# Reshaping an antibody interface with a single-stranded DNA-binding protein

The starting design was an antibody Fv modelled against a single-stranded DNA-binding protein from Hyphomicrobiales. All structures and binding effects here are predictions, not measurements, and may be mistaken.

Target sequence: MKSVNRFTIHGNVGSVAPFDKSTRVNIATNRNWRDEQGHVKEATDWVQVTVLEEKQAAWVAENAKPGDVVLVEGRISNNSFKRNGETVYTTDLIASTFNVFPKP

Starting design: VH: QVQLVQSGAEVKKPGSSVKVSCKASGGSFSDYRISWVRQAPGQGLEYLGYILPNEGLTRYNQKFKGRVTITADKSTSTAYMELSSLRSEDTAVYYCARDGYDDGKSTALAYWGQGTMVTVSS VL: DVVMTQSPLSLPVTLGQPASISCRSSQSLEYPGVDQELYWFQQRPGQSPRRLIYKVSNRDSGVPDRFSGSGSGTDFTLKISRVEAEDVGVYYCMQSLMFPKTFGQGTKLEIK

Here is the predicted structure of the unmutated complex.
Amino acid sequence: MKSVNRFTIHGNVGSVAPFDKSTRVNIATNRNWRDEQGHVKEATDWVQVTVLEEKQAAWVAENAKPGDVVLVEGRISNNSFKRNGETVYTTDLIASTFNVFPKP
Amino acid sequence: QVQLVQSGAEVKKPGSSVKVSCKASGGSFSDYRISWVRQAPGQGLEYLGYILPNEGLTRYNQKFKGRVTITADKSTSTAYMELSSLRSEDTAVYYCARDGYDDGKSTALAYWGQGTMVTVSS
Amino acid sequence: DVVMTQSPLSLPVTLGQPASISCRSSQSLEYPGVDQELYWFQQRPGQSPRRLIYKVSNRDSGVPDRFSGSGSGTDFTLKISRVEAEDVGVYYCMQSLMFPKTFGQGTKLEIK
Repeated sequence: MKSVNRFTIHGNVGSVAPFDKSTRVNIATNRNWRDEQGHVKEATDWVQVTVLEEKQAAWVAENAKPGDVVLVEGRISNNSFKRNGETVYTTDLIASTFNVFPKP
Repeated sequence: QVQLVQSGAEVKKPGSSVKVSCKASGGSFSDYRISWVRQAPGQGLEYLGYILPNEGLTRYNQKFKGRVTITADKSTSTAYMELSSLRSEDTAVYYCARDGYDDGKSTALAYWGQGTMVTVSS
Repeated sequence: DVVMTQSPLSLPVTLGQPASISCRSSQSLEYPGVDQELYWFQQRPGQSPRRLIYKVSNRDSGVPDRFSGSGSGTDFTLKISRVEAEDVGVYYCMQSLMFPKTFGQGTKLEIK
């Protein structure tokens, strides 16, 4: 059986973290709903995506600016590593495509 | 036998600009990151930024953003670093360095040029 | 920026004796699924830096086997098993996990 492991994030760039060979991007996504009284409520979910491929990471670091619209697809990966004798666990969203739509 | 040969020493006045060249030979140029590092007299090493020659993409240490420009000419296998609005504290030896490669992965600053002394004085 | 702190800054050593240089980073250099980006460079008097060790423990071609690197996380060590006269110079560690790359202050190795 062929497995599926995919995420899709469409939102706005908040910040870009400049690793030397990778790039992490915090992306704002918005939700709206109505409460029991009919009032519109809003929330922003911040999602971090990671670009691991060096040339793509450098491109994203240079071309994605705060406020830009982005469409990102990739895979979800759980990872662990040792730090000061303790195991640290992470859940990483690893980009495979990263599309930037600059503000007009 | 990758070699990086830099242009000669420069003496500059405050407020001017300097452009240092770095010509690669004996190996590939376009596929590898070319970095610039400086060393003030009696001081340690300070990273300025890099270029990916094929993509023309650059990244600069924020300390120098706005004053440093790194370019590459693939046809001559030459990278350039230009530093503008020179100050006396910019007096340093400027090095270019090329990344290396091992087991399908890049390795940082494998090959170094001979250095270019830039002296900023009135 | 990641701060790299070397110890000692001055290292007088008798010929033929071992030498050890410590390098500490202000944050862990471990990153899931990626080799640790810790490097060692030698700068002989009047010369350009020369890379000795890449990614913690890998010796570059032409580097004598008396040089070795080790460490993980925030603590790294360069060792020279038997110091020779040609080893005089300044040694720098460098991290390449975060941009910009940052160097330690340097350790000046001298023959006493």

Numbering runs sequentially along each chain, and binder residues are marked VH or VL.

The Fv sat over the target loop formed by Phe19, Asp20 and Lys21. VL Tyr31, Leu97 and Met98 gathered around the phenylalanine, while VH Arg33 and VL Lys101 paired with the aspartate. Further out, the first VL binding loop met target Phe81 on a strand, and the second VH loop reached target Lys55 on a helix.

## 1. VL Ser28 to Gln

VL Ser28, in CDR-L1, had no lasting contact with the target. With Gln there, the design ranked about level with the start, which remained the running best. The longer side chain only grazed target Arg83, probably too lightly to matter.

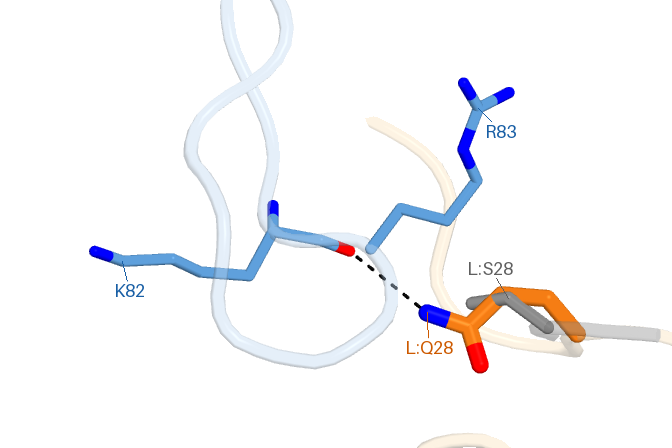
VL Ser28 to Gln is shown near target Lys82 and Arg83, with the old side chain gray, the new one orange and target residues blue. In every panel, a dashed line is a polar contact in that particular model; the description keeps to bonds found in a majority of the models.

## 2. VL Leu97 to Trp

In CDR-L3, VL Leu97 rested against target Phe19 and shared a backbone hydrogen bond with target Asp20. The ranking hardly moved, and Leu stayed. Trp kept both contacts, while VL Tyr31 traded its packing against target Phe19 for a hydrogen bond to target Asp92, so gain and loss may have cancelled.

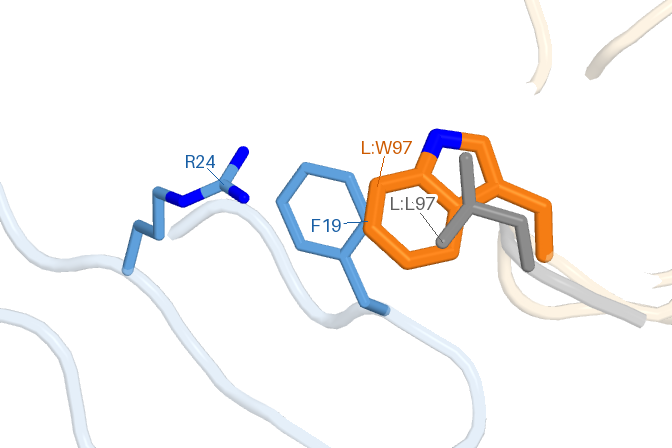
VL Leu97 to Trp appears beside target Phe19 and Arg24.

## 3. VL Phe99 to Lys

VL Phe99, also in CDR-L3, bonded backbone to backbone with target Pro18. The Lys variant ranked lower than the start and could not be placed reliably. A backbone bond alone does not explain this, though the ring may have supported the loop's shape.

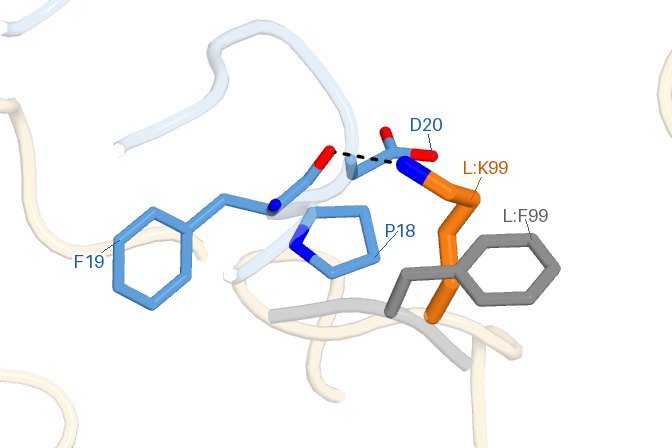
VL Phe99 to Lys is drawn with target Pro18, Phe19 and Asp20.

## 4. VH Arg59 to Tyr, VH Ser106 to Lys and VL Glu30 to Trp

VH Arg59 in CDR-H2 hydrogen-bonded to the backbone of target Phe19 and Asp20. VH Ser106 in CDR-H3 bonded to target Lys21, and VL Glu30 in CDR-L1 lay against target Phe81. Together, the mutations ranked far lower, with an uncertain pose. Losing the arginine's bonds or bringing two lysines together could each have hurt, but neither was tested alone.

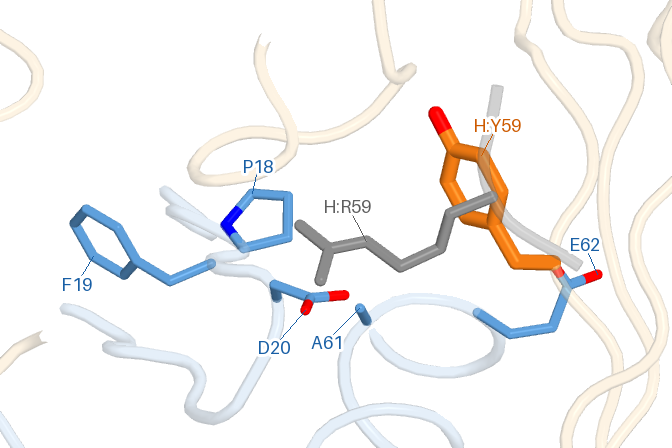
VH Arg59 to Tyr is shown with target Pro18, Phe19, Asp20, Ala61 and Glu62.

## 5. VH Arg59 to Tyr, VL Ser28 to Asp and VL Ser96 to Thr

VH Arg59 held the target loop's backbone, VL Ser28 had no regular partner, and VL Ser96 in CDR-L3 hydrogen-bonded to target Asp20. This combination ranked far below the start and gave no dependable pose. Suspicion fell on the arginine mutation shared with trial 4, although its companions could also have been responsible.

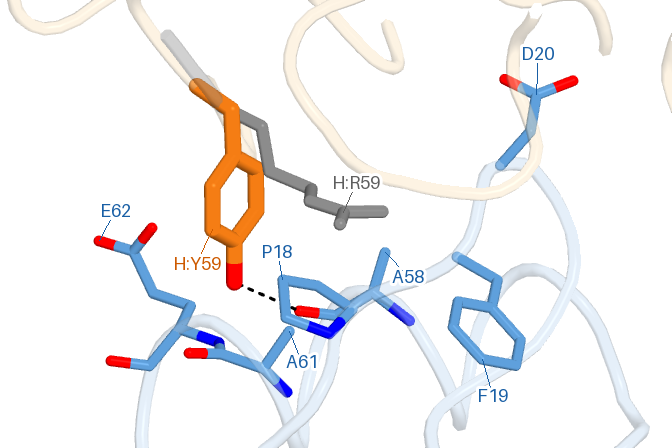
VH Arg59 to Tyr appears among target residues including Phe19, Asp20 and Ala58.

## 6. VH Arg33 to Ile

From CDR-H1, VH Arg33 formed salt bridges with target Asp20 and Glu54 and bonded to the former's backbone. Ile sent the design far down the ranking and left its placement unresolved. A short hydrophobic side chain offers neither charge nor hydrogen bonds, which this acidic patch probably needed.

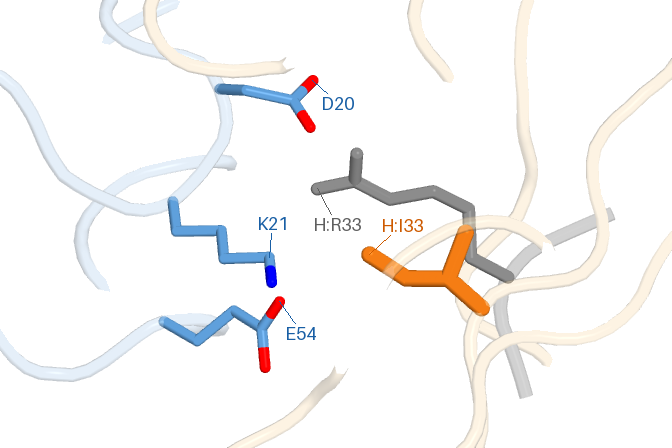
VH Arg33 to Ile is drawn beside target Asp20, Lys21 and Glu54.

## 7. VL Met98 to Gln

VL Met98 in CDR-L3 leaned on target Phe19. Gln ranked lower, and no trustworthy pose emerged. Though similar in length, a polar amide presumably suited the aromatic ring less well than methionine did.

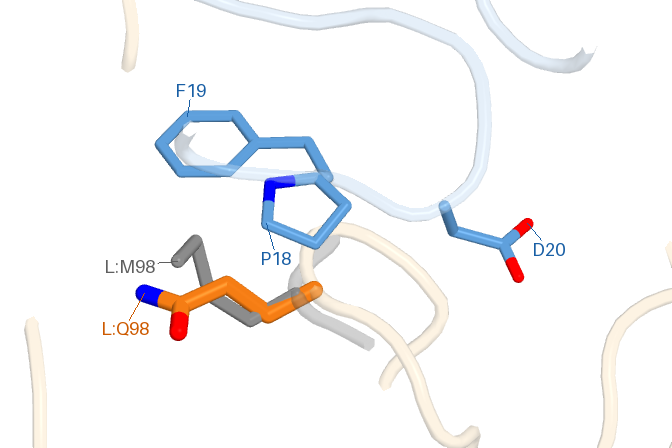
VL Met98 to Gln is shown with target Pro18, Phe19 and Asp20.

## 8. VL Pro32 to Trp

VL Pro32 in CDR-L1 touched target Phe81. The Trp variant ranked far higher and became the running best. Its indole spread across target Thr50, Leu52, Asn79, Phe81, Asp92 and Ile94, also hydrogen-bonding to the aspartate. It likely helped by covering a partly hydrophobic surface beyond proline's reach.

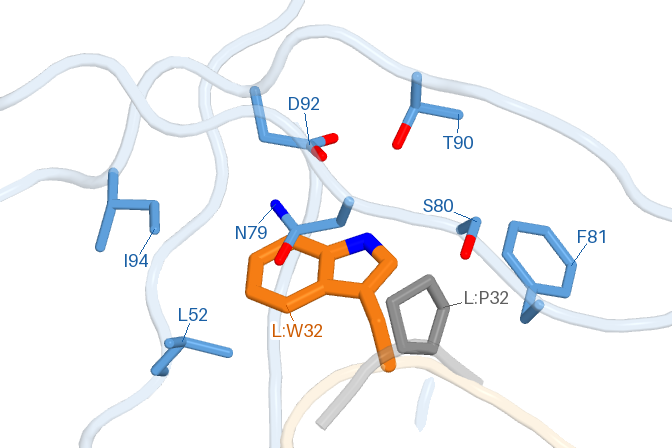
VL Pro32 to Trp appears among target residues including Leu52, Asn79, Phe81, Asp92 and Ile94.

## 9. VH Tyr50 to Val

VH Tyr50 in CDR-H2 only brushed target Asp20 and Ala58. Val ranked far lower than the running best and made no stable target contact. Such faint contacts hardly explain the drop; perhaps the ring had braced neighbouring binder side chains.

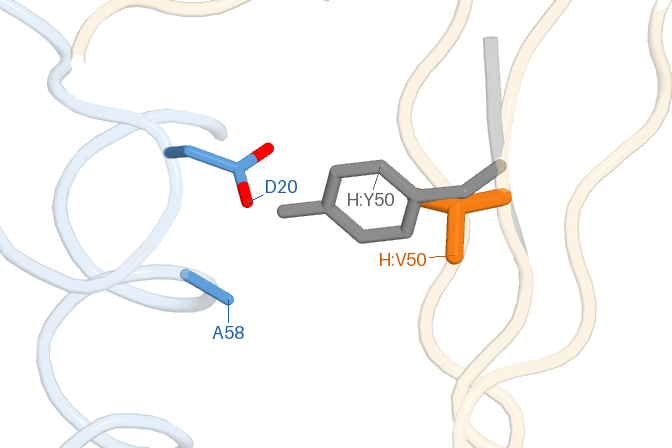
VH Tyr50 to Val is drawn near target Asp20 and Ala58.

## 10. VH Glu55 to Asp

VH Glu55 in CDR-H2 lay along target Lys55 and formed a salt bridge with it. Shortening it left the rank essentially unchanged, so Glu was retained. Asp scarcely reached the lysine, and VL Ser96 lost its bond to target Asp20, suggesting that neither interaction was essential.

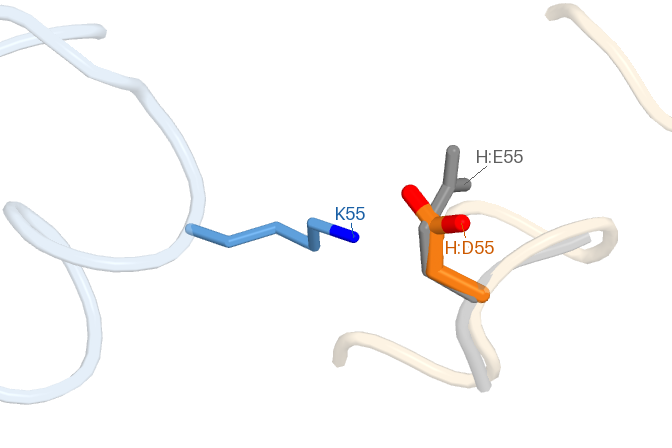
VH Glu55 to Asp is shown by target Lys55, with the old binder overlaid on the new pose.

## 11. VL Met98 to His

In the running best, VL Met98 contacted target Pro18 and Phe19. The design ranked lower with His. Only the phenylalanine contact survived at this position, and the bond from VL Ser96 to target Asp20 disappeared. Like Gln, His may have been too polar for this surface.

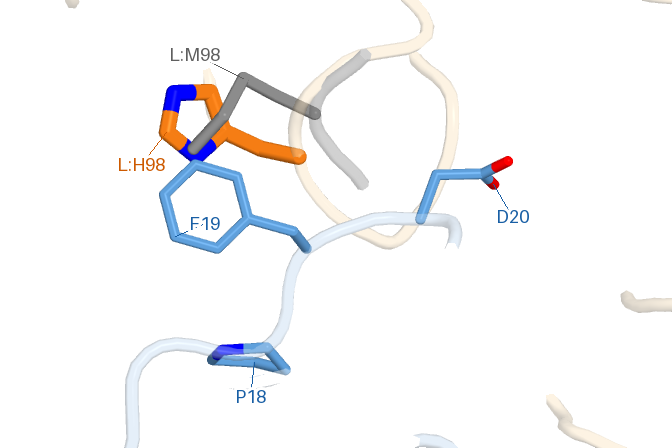
VL Met98 to His appears beside target Pro18, Phe19 and Asp20.

## 12. VL Ser96 to Phe

VL Ser96 offered a hydrogen bond to target Asp20. Phe ranked far lower, without a reliable pose. Since trial 10 had shed that bond at no clear cost, crowding by the large ring seemed the likelier cause.

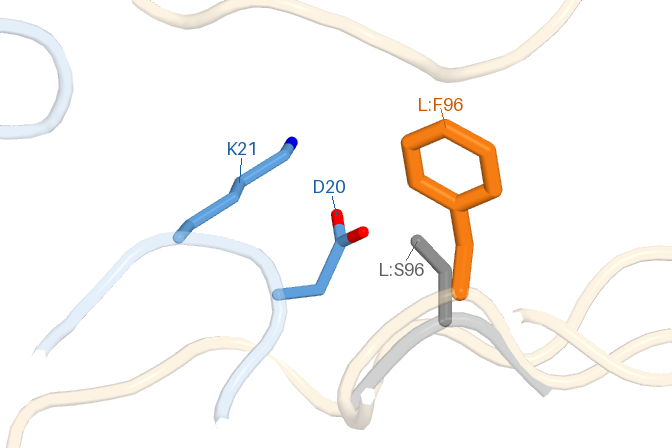
VL Ser96 to Phe is drawn near target Asp20 and Lys21, with the variant overlaid on the earlier pose.

## 13. VH Gly56 to Asp

VH Gly56 in CDR-H2 had no persistent target contact. Asp ranked higher and joined VL Trp32 in the running best.

The new side chain barely met target Lys55, but its neighbours changed contacts. VH Glu55 exchanged its packing and salt bridge with that lysine for a backbone hydrogen bond, and VH Leu57 settled against target Glu54. Elsewhere, VL Trp32 lost touch with target Thr50. The benefit may have been indirect, through a better seating of CDR-H2 on the helix.

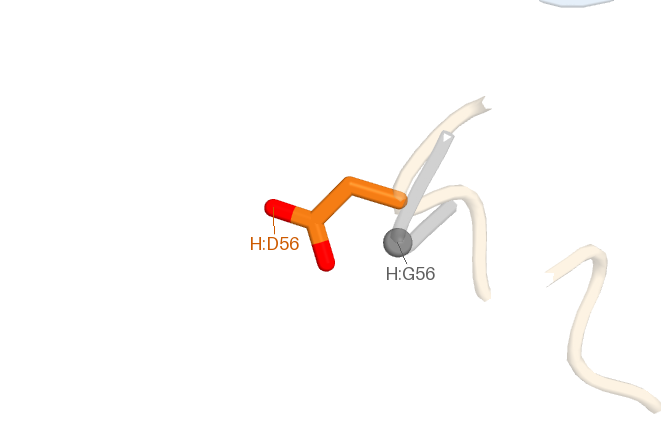
VH Gly56 to Asp is shown with the old binder overlaid on the new pose and no target residue near enough to draw.

## 14. VH Ser106 to Asp

VH Ser106 hydrogen-bonded to target Lys21. The mutation made little difference to the rank, and the running best stood. Asp formed a salt bridge instead, perhaps gaining no more than it cost to draw the charges out of water.

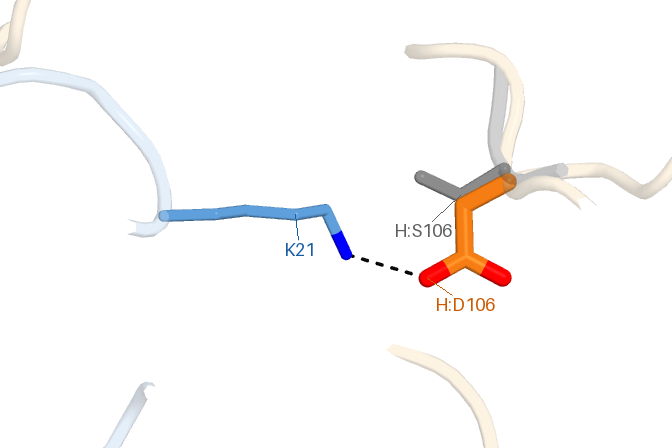
VH Ser106 to Asp appears next to target Lys21.

## 15. VH Ser106 to Asp, VL Trp32 to Pro and VL Val34 to Leu

VH Ser106 bonded to target Lys21, VL Trp32 covered the patch around target Phe81, and VL Val34 in CDR-L1 had no consistent contact. The combination ranked higher, and all three mutations were kept.

VH Asp106 packed against target Lys21 and paired with its charge, VL Pro32 touched only target Phe81, and VL Leu34 reached target Phe19. Asp alone had been neutral and Pro had earlier ranked far below Trp, so the leucine's packing was a plausible contributor, but no variant isolated it.

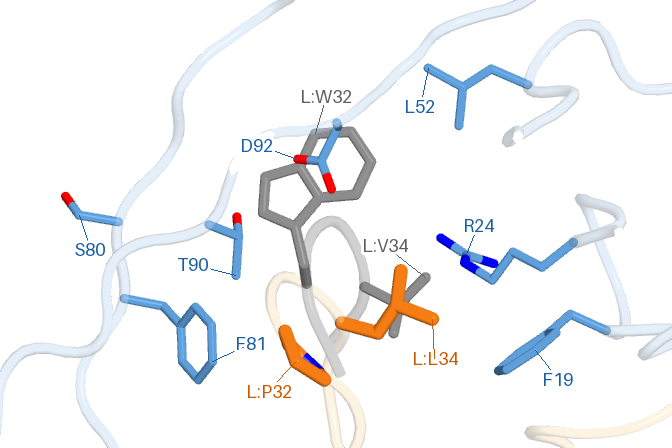
VL Trp32 to Pro and VL Val34 to Leu are drawn with target residues including Phe19, Arg24, Leu52 and Phe81.

## The overall best and what the target favors

The design from trial 15 was the overall best, ranking far higher than the start, with a confidently predicted interface. Its net mutations were VH Gly56 to Asp, VH Ser106 to Asp and VL Val34 to Leu.

Final design: VH: QVQLVQSGAEVKKPGSSVKVSCKASGGSFSDYRISWVRQAPGQGLEYLGYILPNEDLTRYNQKFKGRVTITADKSTSTAYMELSSLRSEDTAVYYCARDGYDDGKDTALAYWGQGTMVTVSS VL: DVVMTQSPLSLPVTLGQPASISCRSSQSLEYPGLDQELYWFQQRPGQSPRRLIYKVSNRDSGVPDRFSGSGSGTDFTLKISRVEAEDVGVYYCMQSLMFPKTFGQGTKLEIK

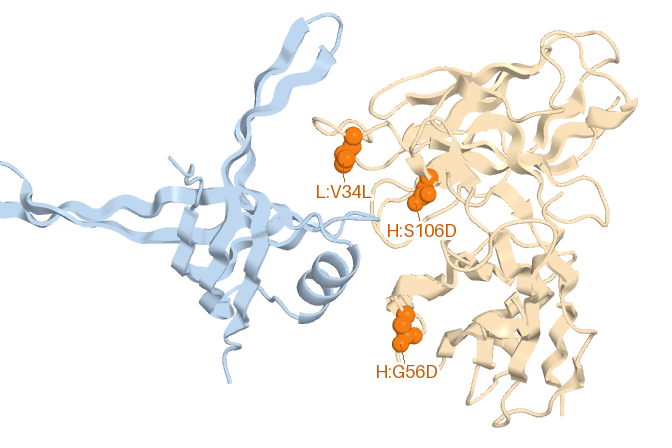
The whole complex is shown with the target pale blue, the binder pale orange and side chains that differ from the start as orange spheres.

The predictions favor a binder centred on the target's loop from Phe19 to Lys21. Target Phe19 suits aromatic and hydrophobic neighbours, here VL Tyr31, Leu34, Leu97 and Met98. Target Asp20 suits positive charges and hydrogen-bond donors, supplied by VH Arg33, VH Arg59 and VL Lys101. Target Lys21 accepts either Ser or Asp at VH position 106.

At the edges, the predictions favor Asp over Gly at VH position 56. The patch around target Phe81 can reward Trp at VL position 32, although the best combination managed with Pro.

They disfavor a hydrophobic replacement for VH Arg33, polar substitutes for VL Met98 and a bulky ring at VL position 96. They also favor keeping the aromatics VH Tyr50 and VL Phe99, even though those rings made little direct contact with the target.